The binder covers a stretch of strands and adjoining loops on the abasic site processing protein, where aromatic and aliphatic side chains lie among charged ones. All structures and binding outcomes here are computed, and none is measured.

Target sequence: MSEEIFGFEPWSETRLEIFPDRMAPVVRLEAGIPTWRAMRWGMPPFKDTAHPITNIRNLTSPWWQRWLSPSNRCLVPFERFAEYTADPGAKKAVWFKVTDDRPAAFAGIWAAWEGARGPKSAPVTGHHDLFGFLTTEPNDLVGGVHPKAMPVILIGQQAMREWLTAPLTAVPDFARPVADEDMEIVEGAG

Starting design, a 65-residue minibinder: MDEDEKDFFAALSEILSKFFIRALKELRRSGGSRSFRIEFRLFRNESGQLTWELRLFREEYERRR

Predicted starting complex, target first:
Amino acid sequence: MSEEIFGFEPWSETRLEIFPDRMAPVVRLEAGIPTWRAMRWGMPPFKDTAHPITNIRNLTSPWWQRWLSPSNRCLVPFERFAEYTADPGAKKAVWFKVTDDRPAAFAGIWAAWEGARGPKSAPVTGHHDLFGFLTTEPNDLVGGVHPKAMPVILIGQQAMREWLTAPLTAVPDFARPVADEDMEIVEGAG
Amino acid sequence: MDEDEKDFFAALSEILSKFFIRALKELRRSGGSRSFRIEFRLFRNESGQLTWELRLFREEYERRR
């Protein structure tokens, strides 16, 4: 009986956090098969001098329409994500997850792109596969922490497959928050 | 290894760790009618960059006598 180690898992506290302009795991269809890749977080900006774009809200923009077809969709798997309080005194991270440990991902898009990425001191020039994810208005749970936006969340394999395959005309139907009941706040890291 | 290569392999390590933990939990519950399979390629793409692709499968099979 070795279940005692199971309130403590040495590897469970080492977690990959994704950061803008860094590589992160994503999933896309390749020859119809879900295939994991690492891509760089930050879509091409409209202006050459702007920063990479990590979140996509305006789905009617001609700029984003370039990558909303099924071949440019991806999944950004997550276990939890943070939003920050708007408190004037001290901002605190609040972490969210989907209930019942159901598999979840953000609805993402990706682009093949040529150019320079990475820190100014050590840029990587050449081919990049870049990703970002869609945002929408928040549900009440997330909106109670920060009212501006939340990720478009796909729960379960069927929803993920639908995002990867739906026609372009269906994309606006995905841009809505999941129900409050499908999410919960994670107690602090303590 | 440069920073992008470190990120590349950190992502791979994270995916595999989560997959194995999940697979072990399910195998403990399923009683042996389920299996898990990995397909992995490490290669240089057409741009000469070292890269990988990974496919993860959760399979159910019928036991027969």

The binder meets this surface with its first helix and second strand. Each candidate is made from the running best, initially the starting design.

Candidate 1 is A11→L, in the helix. It would seem to leave predicted affinity about where it was. Alanine rests against target P25, while leucine also reaches L16, M23, A24 and A38. There appears to be room for the larger side chain but no clear benefit, so A11 stays.

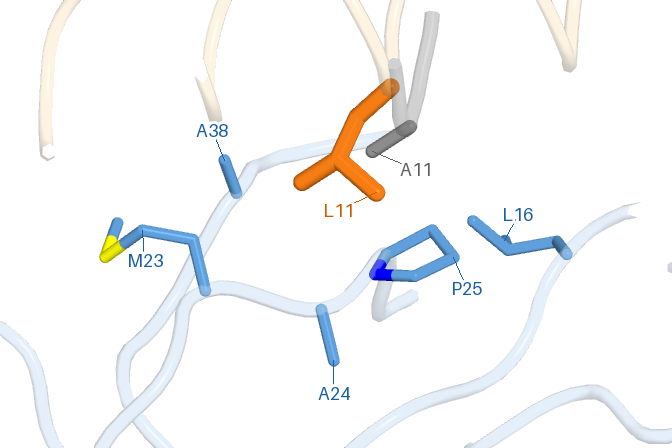
A11→L beside target L16, M23, A24, P25 and A38, with the old side chain gray, the new one orange and target residues blue. Dashes in these pictures mark polar contacts in a single prediction; only those that persist from model to model count as bonds in the text.

Candidate 2 is L54→I, in the second strand, and the computed binding call is a gain. The backbone hydrogen bond to target W36 survives, though side-chain packing there drops away. Elsewhere, binder F19 picks up target F8, and binder L56 picks up target I5 and F8. Beta-branched isoleucine suits a strand and may help seat these other residues. I54 is carried forward.

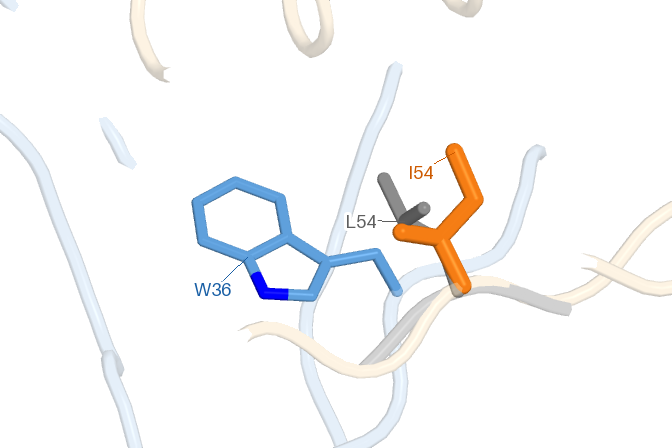
L54→I next to target W36.

Candidate 3 pairs I15→V with R22→S, both in the helix. In a word, the prediction is better. Valine keeps isoleucine's contacts with target P25 and W36. Binder R22 touches target I5 and hydrogen-bonds to the G7 backbone, whereas serine lies against target F8. Binder R55 also gains a hydrogen bond to the target E30 backbone. Smaller side chains may let the helix settle, but neither substitution is tested alone. Both join the running best.

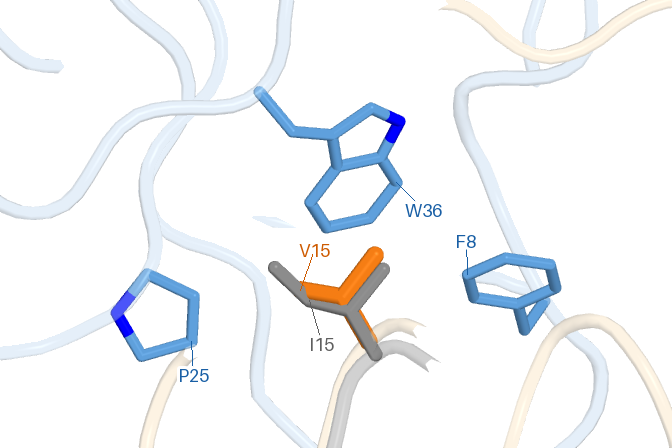
I15→V with target F8, P25 and W36.

Candidate 4 is E26→M, further along the helix, and the binder's modelled hold loosens. Neither side chain has a lasting contact with the target. Binder K18 gains target W11 and R55 loses its bond to target E30, but the contacts offer no clear explanation. E26 stays.

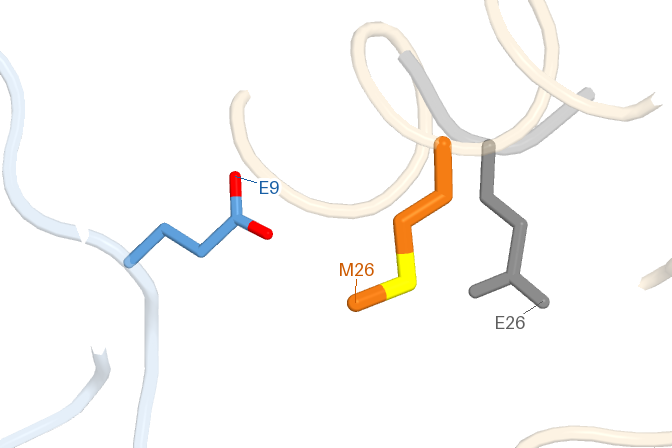
E26→M shown with target E9.

Candidate 5, R58→Y in the second strand, makes for a worse predicted binder. Tyrosine preserves the backbone hydrogen bond with target E3 and the packing against I5, but cannot form arginine's salt bridge to E3. Losing the positive charge here plausibly costs more than a new bridge from binder R34 to target E3 returns. R58 stays.

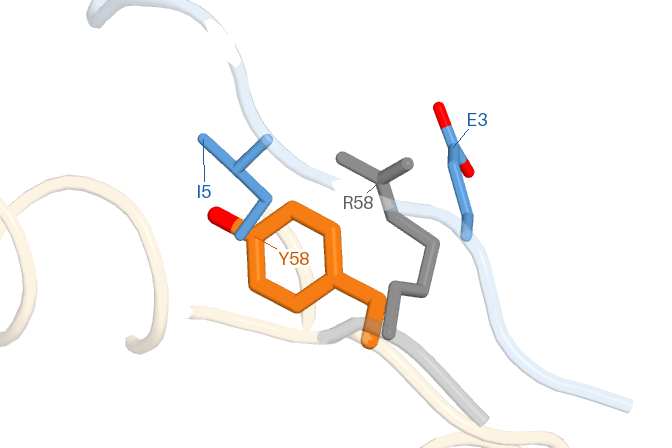
R58→Y beside target E3 and I5.

Candidate 6 combines D7→E in the helix with Q49→R in the second strand. Its expected affinity sinks far below the running best. Glutamate repeats aspartate's salt bridge to target R22 and hydrogen bond to the M23 backbone. Arginine gives up glutamine's packing on target H127 and its bond to that backbone, touching V124 instead, while binder S47 picks up a bond to H127. The visible change is mostly at position 49, but either substitution could be responsible. Neither is kept.

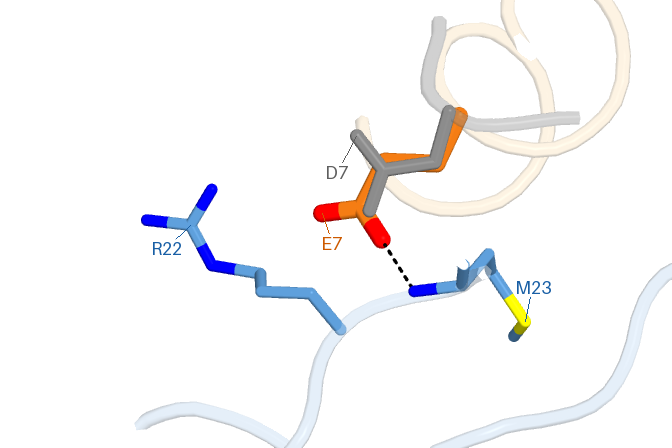
D7→E with target R22 and M23.

Candidate 7 joins F8→A in the binder's helix to R58→K, and would seem to leave computed affinity about level. Binder position 8 only grazes the target either way. Lysine retains the backbone bond to target E3 and the contact with I5, but not the salt bridge, and a few contacts elsewhere lapse. Perhaps a positive charge near E3 suffices without a direct bridge, though the pairing leaves this uncertain. The running best stands.

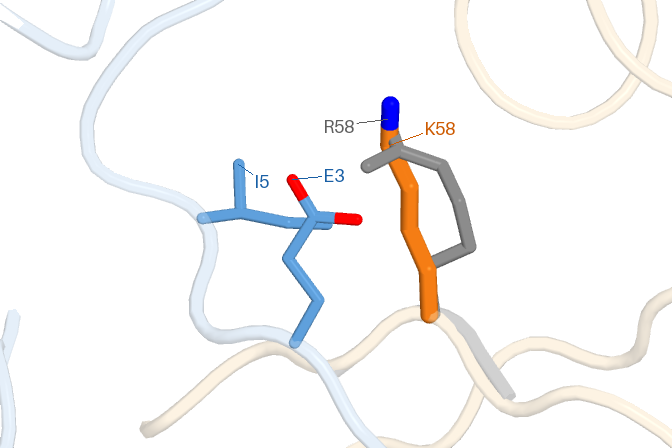
R58→K near target E3 and I5.

Candidate 8 is S47→H, in a loop, and the predicted binding call is essentially no change. Serine only brushes target H127, while histidine packs against it. The added contact seems to be worth little, and S47 stays.

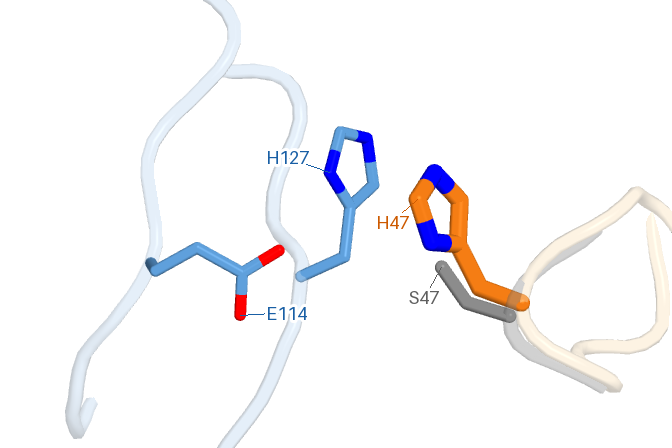
S47→H with target E114 and H127.

Candidate 9 combines A11→V in the helix with L56→M in the second strand. The one-word summary of the prediction is neutral. Valine adds target M23 and A38 to alanine's A24 and P25. Methionine, like leucine, bonds to target I5 through the backbone and sits against I5, F8 and W36. Binder R58 loses its salt bridge, again suggesting that the bridge itself is dispensable. Neither substitution is adopted.

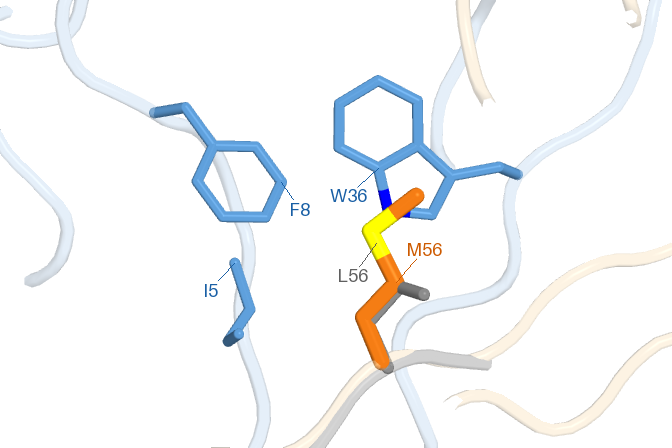
L56→M among target I5, F8 and W36.

Candidate 10 carries K18→Q in the helix along with Q49→R, and the modelled hold on the target loosens. Glutamine trades lysine's salt bridge to target E79 for contacts with W11 and R15, including a hydrogen bond to W11, while still touching target F8. R49 keeps the bond to the target H127 backbone this time but loses the packing. Either loss could matter, and both substitutions are dropped.

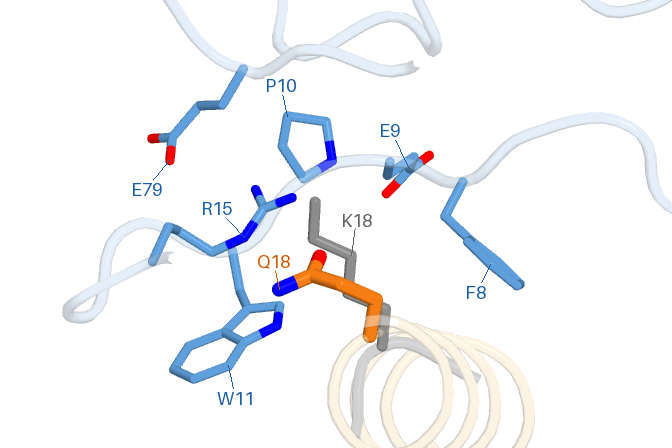
K18→Q with target F8, W11, R15 and E79.

Candidate 11, K18→E alone, makes for a binder predicted to be worse. Glutamate still touches target F8 and adds a hydrogen bond to W11, but puts a negative charge beside target E79, where lysine forms a salt bridge. Together with the previous candidate, this suggests that a bond to W11 does not replace the charge pairing. K18 stays.

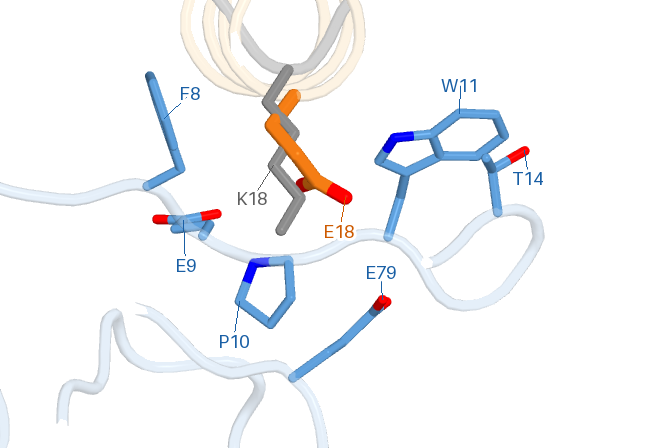
K18→E with target F8, W11, T14 and E79.

Candidate 12 is E59→Y, late in the second strand. Its computed affinity falls far below the running best. Glutamate lies against target S2, whereas tyrosine lies against M1. Some contacts appear elsewhere, but binder L56 loses its backbone bond to target I5, binder F36 loses its packing there, and R55 loses its bond to the target E30 backbone. The bulky ring may disturb the strand pairing. E59 stays.

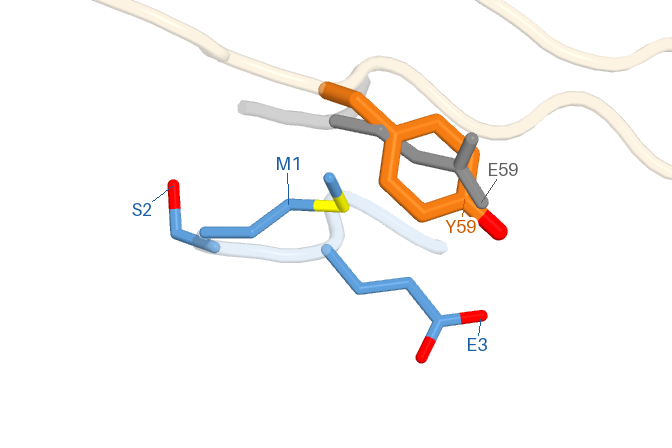
E59→Y alongside target M1, S2 and E3.

Candidate 13 is R58→L, which would seem to leave predicted affinity lower. The backbone bond to target E3 remains, but the salt bridge and the packing on I5 both go. As with tyrosine, an uncharged side chain appears to suit this acidic neighbor less well. R58 is retained.

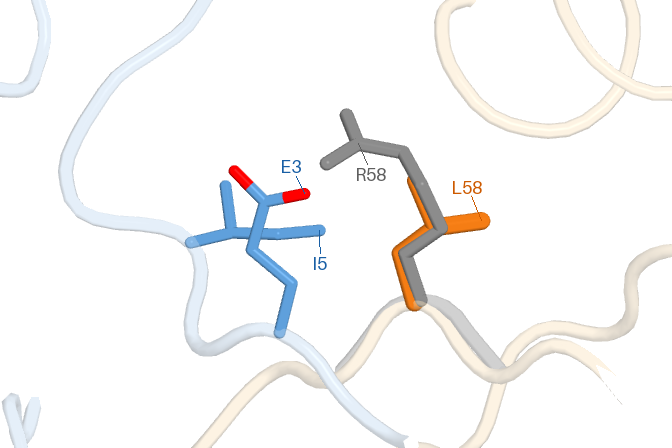
R58→L beside target E3 and I5.

Candidate 14 pairs L56→I with R58→V, and the modelled binding call is a loss. Both backbone bonds persist. Isoleucine keeps target I5 and F8 but no longer reaches W36, and valine touches I5 but cannot bridge to target E3. The result fits a preference for positive charge at 58, though position 56 may contribute. Neither is kept.

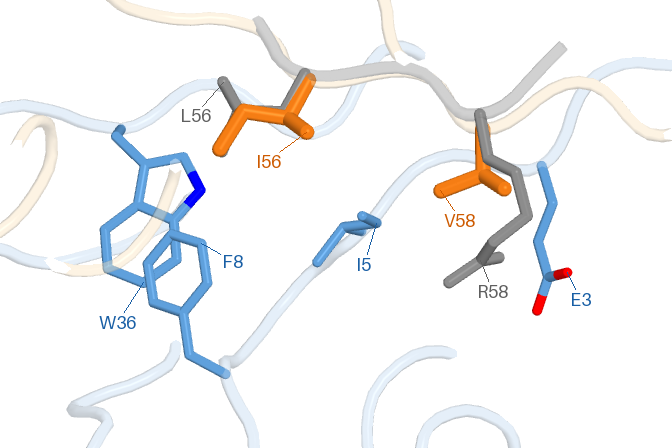
L56→I and R58→V with target E3, I5, F8 and W36.

Candidate 15 combines E53→D and L56→V, both in the second strand. Summed up in a word, the expected effect is neutral. Aspartate keeps the salt bridge to target R37, remains near the like-charged E30, and shifts its packing from R37 to T35. Valine maintains leucine's contacts with target I5, F8 and W36. The chemistry is largely conserved, and the running best stands.

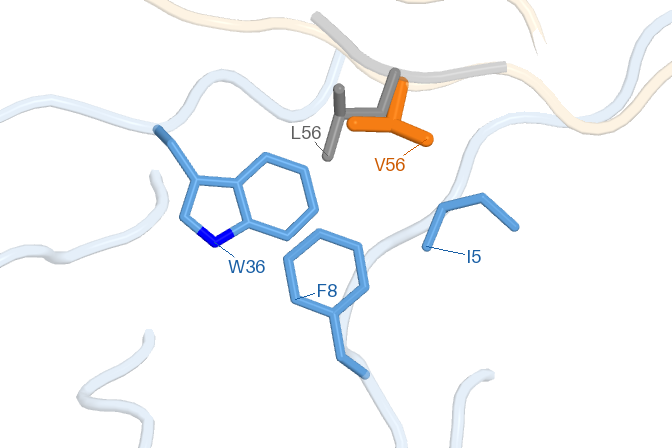
L56→V among target I5, F8 and W36.

The overall best is candidate 3, which carries I15→V, R22→S and L54→I. It is predicted to bind far better than the starting design, with a confidently modelled interface.

Final sequence: MDEDEKDFFAALSEVLSKFFISALKELRRSGGSRSFRIEFRLFRNESGQLTWEIRLFREEYERRR

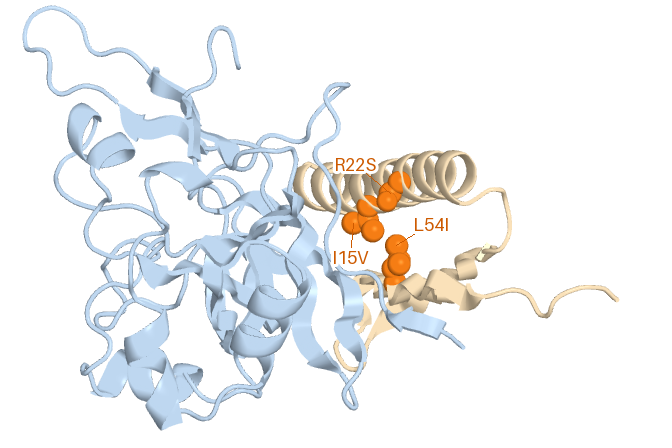
The final complex, with the target pale blue, the binder pale orange and the side chains from I15→V, R22→S and L54→I as orange spheres.

The predictions favor a binder strand whose backbone pairs with target W36, I5, E3 and M1 through positions 54, 56, 58 and 60. Isoleucine is preferred to leucine at 54. Position 56 suits a hydrophobic side chain that reaches target I5, F8 and W36, as leucine, methionine and valine do. On the helix, the smaller V15 and S22 are favored as a pair, with F19 covering target I5 and F8. Positive charge is favored at 18, facing target E79, and at 58, facing target E3.

Extra bulk at binder positions 11 or 47 brings no predicted gain. The predictions argue against an acid at 18, uncharged residues at 58 and methionine at 26, and most strongly against tyrosine at 59 and the combination of D7→E with Q49→R.